Recognition of FliW by a nanobody

The surface that this nanobody covers on FliW, a flagellar assembly factor from Planctomycetota, is made of short helical segments and neighboring loops, with hydrophobic side chains lying among charged ones. Everything said here about structures and binding comes from computation, not from measurement.

Target sequence: MEQKKMETLKTEKLGELGYNKEDIIRFEDGIVGYEELKQFILVNFPDCRPFEWLVSVDNPLVALPVINPVPLFTDYDPLKKIDDVSALEMGNKEKVEIFCIVNIGDDASNVTINLKGPILVNMINNKGKQFVLTDDYYALHYPLVQKNA

Starting nanobody: QVQLQESGGGLVQAGGSLRLSCAASGRLNIFPAIGWFRQAPGKEREFVATVDWDDGRTVYADFVKGRFTLSRDNAKNMVYLQMNSLKPEDTAVYYCGAGISLALFRNKNLVAYWGQGTQVTVSS

Residues are numbered sequentially along each chain, not by an antibody scheme. At the outset, the nanobody's CDR1 lies against target P50, L72, L144 and V145, while CDR2 forms salt bridges with target D47 and R49. CDR3 stretches from target D47–F51 to the I104–V111 loop and V145. Each variant is made from, and compared with, the best design so far, called the incumbent. All mutations are in the nanobody.

1. L110F is predicted to be neutral. This CDR3 leucine touches only target D107, whereas phenylalanine spreads along the target loop to I104, G105, D106 and V111 as well, and binder N109 also comes against D107. The broader footprint brings no evident advantage, and the starting design remains the incumbent.

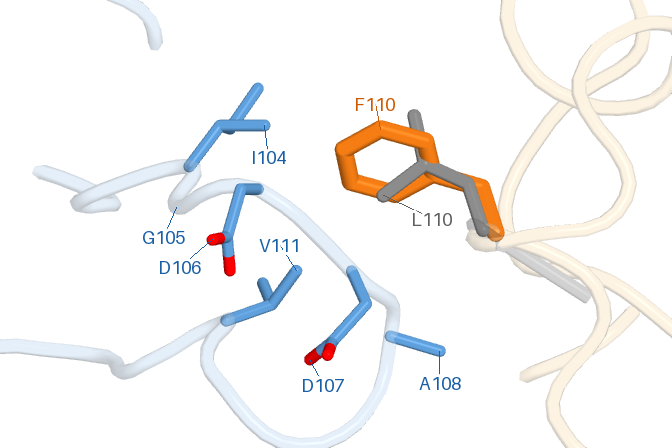
L110F beside target I104–A108 and V111, with the old side chain in gray, the new one in orange and target residues in blue. These views use one predicted model apiece and draw its polar contacts as dashes; the discussion ignores those that don't recur across predictions.

2. N29D/L110M/A112V gives a large predicted loss and is dropped. In the incumbent, N29 of CDR1 rests against target L72, while L110 and A112 of CDR3 meet target D107 and V145. The variant has no reliable modelled pose. A charge beside a leucine, or added bulk beside a valine, could be costly, but the three effects cannot be separated.

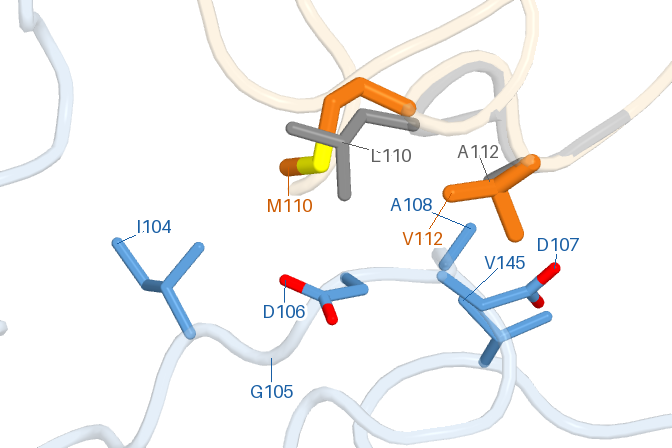
L110M and A112V near target I104–A108 and V145, with the variant overlaid on the earlier pose.

3. With S101G, the nanobody is predicted to bind worse. The CDR3 serine lies against target C48; glycine instead makes a backbone hydrogen bond with target R49. Binder I100 gains contact with target P50, but binder D54 loses its salt bridge to R49. Removing the side chain may loosen the loop and disturb its surroundings, and serine stays.

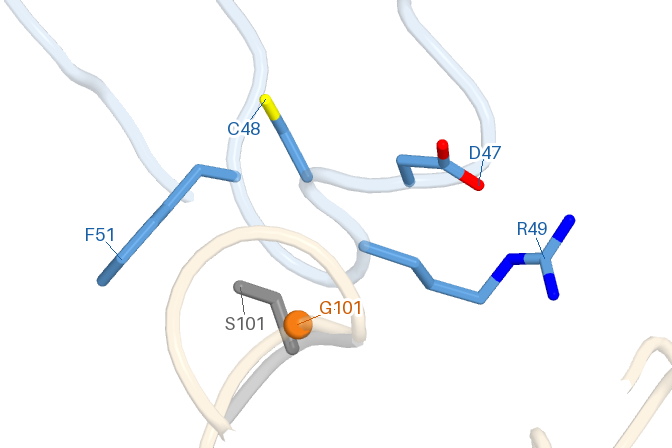
S101G with target D47, C48, R49 and F51.

4. I100L is predicted to be beneficial and gives a new incumbent. Both side chains at this CDR3 position touch target F51 and V111, so the list of partners does not explain the gain. Leucine branches one carbon farther from the backbone than isoleucine, which may let it fit this hydrophobic patch more comfortably.

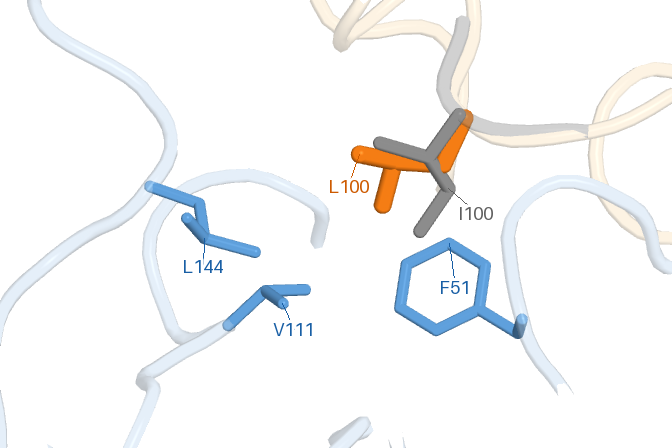
I100L among target F51, V111 and L144.

5. Y113R makes the nanobody far less likely to bind, by the model. The CDR3 tyrosine covers target V145 and hydrogen-bonds to the backbone of target Q146; with arginine, no dependable pose emerges. A flexible, charged side chain is probably a poor substitute for a flat ring over valine, and tyrosine is kept.

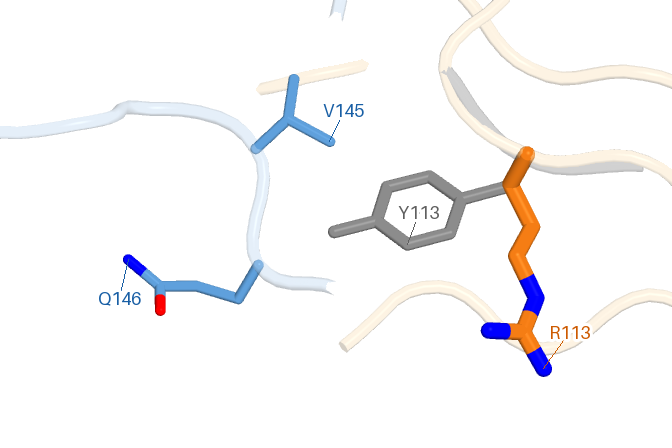
Y113R near target V145 and Q146, with the variant overlaid on the earlier pose.

6. L100Q is predicted to destabilize the complex severely. Leucine's contacts with target F51 and V111 give way to a complex that cannot be modelled with confidence. Glutamine is of similar size, but its amide needs hydrogen-bond partners that these nonpolar side chains cannot supply, which is a likely reason for the loss. L100 stays.

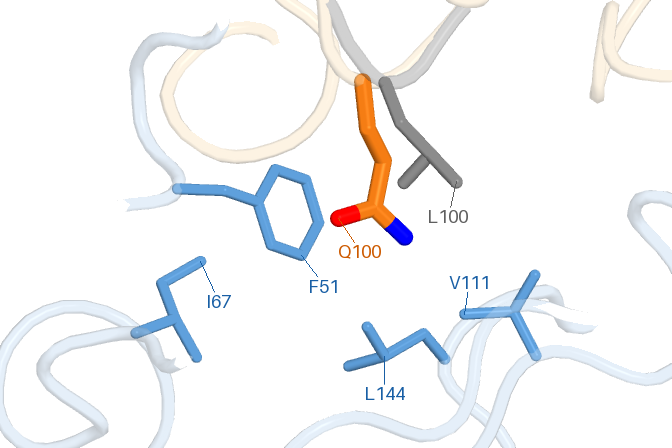
L100Q near target F51, I67, V111 and L144, with the variant overlaid on the earlier pose.

7. R27V is predicted to be deleterious. The CDR1 arginine donates a hydrogen bond to the backbone of target L72, whereas valine makes no lasting contact with the target. The position seems to benefit from reach and a polar tip, neither of which valine has, and the incumbent keeps R27.

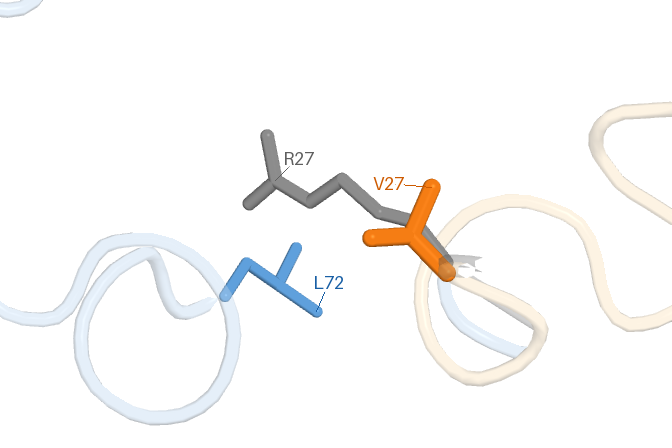
R27V beside target L72.

8. N29D/A103R/N109G brings a large predicted loss and is discarded. In the incumbent, N29 hydrogen-bonds to the backbone of target P71 and touches target L72. In CDR3, A103 and N109 form backbone-to-backbone hydrogen bonds with target D47 and A108, respectively. The variant's pose is too uncertain to show what becomes of these bonds. N29D also appears in variant 2, but it is never tested alone, so it is only a suspect.

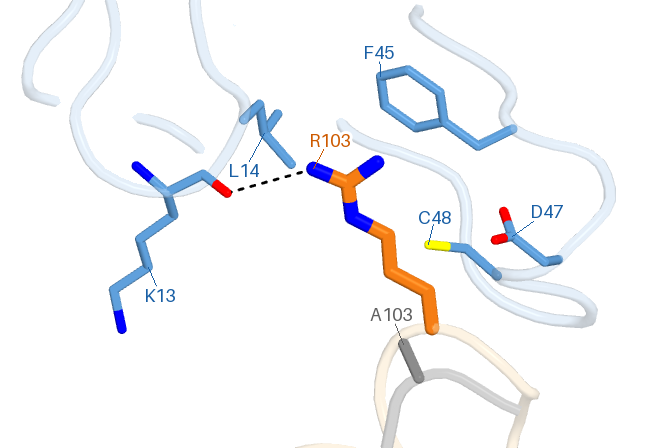
A103R with target K13, L14, F45, D47 and C48.

9. A112P is predicted to bind much worse. Proline preserves alanine's contact with target V145 and adds one with target A108, so lost contacts do not account for the result. Its ring restricts the backbone and removes an amide hydrogen, which may strain the end of CDR3. Alanine is retained.

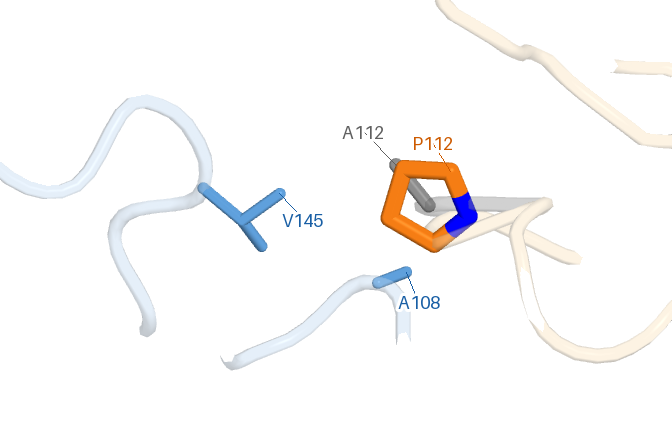
A112P beside target A108 and V145.

10. Y113W leaves predicted binding essentially unchanged. Tryptophan still covers target V145 and now touches target K147, but lacks tyrosine's hydrogen bond to Q146. Taken with Y113R, this suggests that an aromatic face over the valine matters more than that particular bond. The incumbent keeps tyrosine.

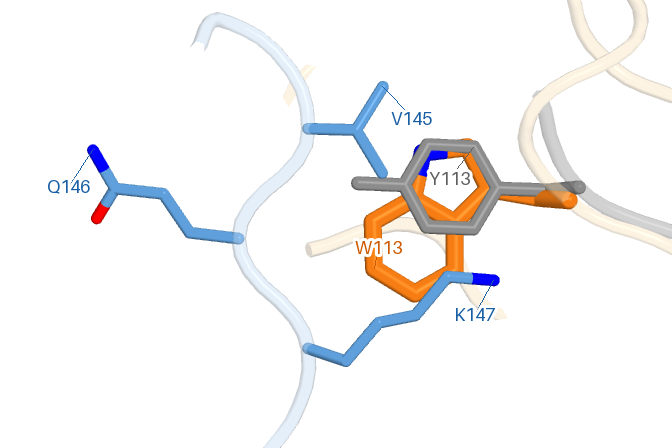
Y113W with target V145, Q146 and K147.

11. For L110E, the model predicts a large loss. Leucine lies against target D107, and the glutamate variant has no trustworthy pose. A carboxylate here would sit near target D106 and D107, so charge repulsion is a plausible cause, consistent with the tolerance of uncharged phenylalanine in variant 1. The mutation is not kept.

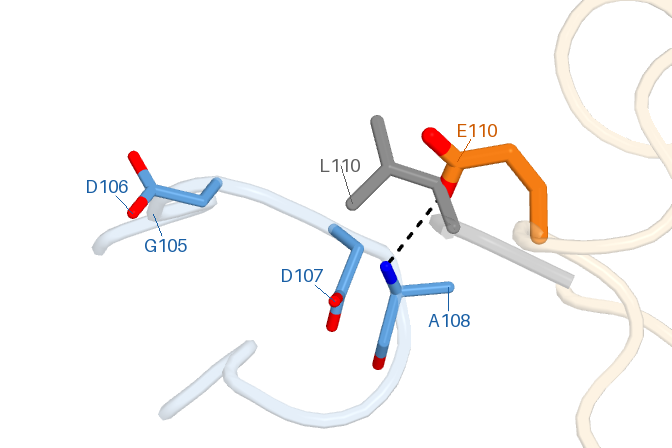
L110E near target G105, D106, D107 and A108.

12. R57Y is predicted to stabilize the complex, and this variant becomes the incumbent. The CDR2 arginine touches target P46 and forms a salt bridge with target D47. Tyrosine gives up the bridge and lies against both residues, while binder L100 gains contact with target L144. Aromatic rings pack well against proline, and this may be worth more than an ion pair that must compete with water.

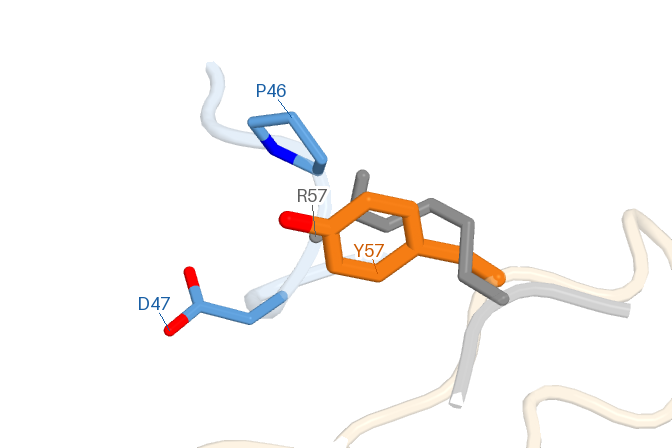
R57Y beside target P46 and D47.

13. L100V is predicted to be strongly deleterious. Leucine now spans target F51, V111 and L144, but the shorter valine reaches only F51. Contacts also vanish elsewhere: binder N29, P32 and Y113 no longer pack against target L72, P50 and V145, respectively. Hydrophobicity alone is apparently insufficient, and filling this site may help seat both CDR1 and CDR3. Leucine is retained.

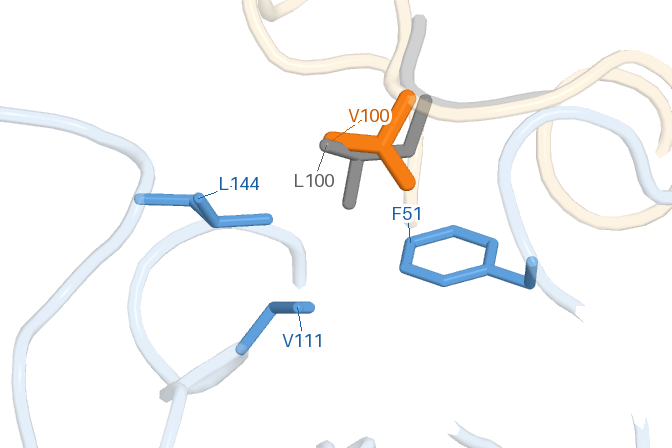
L100V among target F51, V111 and L144.

14. N29V/D52N/L110F yields a predicted gain and replaces the incumbent. In CDR1, V29 rests against target P71, giving up asparagine's backbone hydrogen bond there and its contact with target L72. In CDR2, N52 only grazes target R49, where aspartate formed a salt bridge, and binder D54 loses its hold on R49 too. In CDR3, F110 extends beyond target D107 to I104, D106 and V111. Nonpolar packing may outweigh the lost polar bonds, but no single mutation can take the credit; L110F alone was neutral in an earlier background.

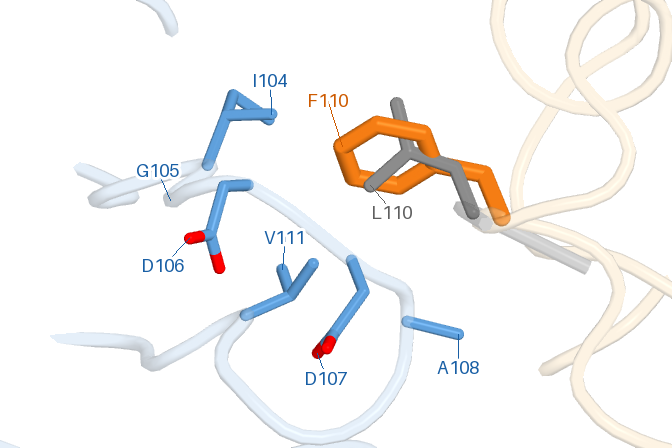
L110F with target I104–A108 and V111.

15. L100M is neutral in its predicted effect. Methionine reaches target F51, V111 and L144 just as leucine does, and binder L104 gains contact with F51. This fits a site that prefers a nonpolar side chain of sufficient length without a branch next to the backbone. The incumbent is unchanged.

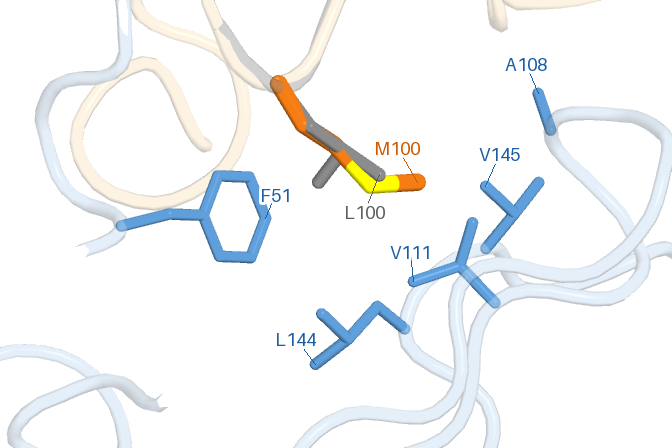
L100M with target F51, A108, V111, L144 and V145.

16. With Y57V/A103F/Y113T, binding is much less likely, by the model. V57 hardly reaches target P46, where tyrosine covered both P46 and D47, and T113 has no steady contact in place of tyrosine's with target V145. F103 keeps alanine's backbone hydrogen bond and packing with D47 and adds target C48. Removal of the two tyrosine rings is a reasonable explanation, although a cost from F103 cannot be excluded. None of these mutations is kept.

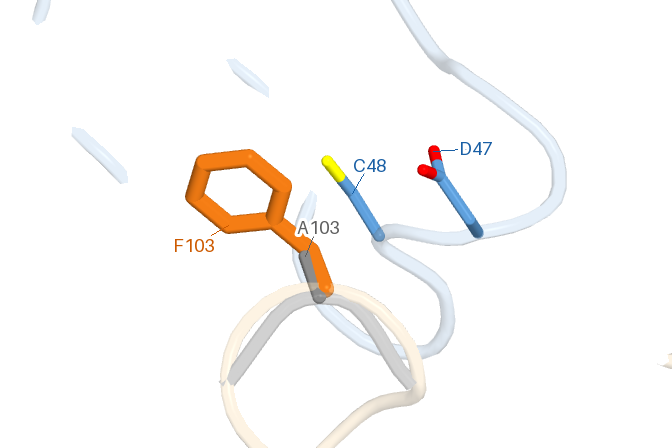
A103F beside target D47 and C48.

The best design overall is variant 14, which carries N29V/D52N/R57Y/I100L/L110F relative to the start. It is predicted to bind far better than the starting nanobody, and its interface is modelled with confidence.

Final nanobody: QVQLQESGGGLVQAGGSLRLSCAASGRLVIFPAIGWFRQAPGKEREFVATVNWDDGYTVYADFVKGRFTLSRDNAKNMVYLQMNSLKPEDTAVYYCGAGLSLALFRNKNFVAYWGQGTQVTVSS

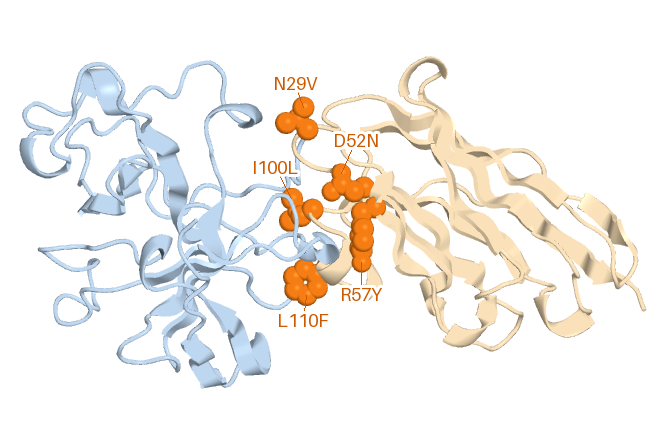
The whole final complex, with the target in pale blue, the nanobody in pale orange and side chains that differ from the start as orange spheres.

The predictions favor a binder that fills the hydrophobic patch of target F51, V111 and L144 from position 100. Leucine or methionine serves best, isoleucine less well, and short valine or polar glutamine poorly. Aromatic rings are favored on either side: tyrosine at binder position 57 against target P46 and D47, and tyrosine or tryptophan, rather than arginine, at 113 over target V145. Position 110, facing the target's acidic loop, accepts leucine or phenylalanine, and glutamate is to be avoided there.

The favored design also keeps backbone hydrogen bonds from binder L102 and A103 to target D47 and from binder N109 to target A108, while V29, I30 and F31 of CDR1 cover target P71, L72 and V145. Salt bridges appear partly expendable, since only that from binder D55 to target R49 remains, and V29 and N52 are supported only in combination with F110. The predictions prefer arginine to valine at binder position 27, serine to glycine at 101, and alanine to proline at 112.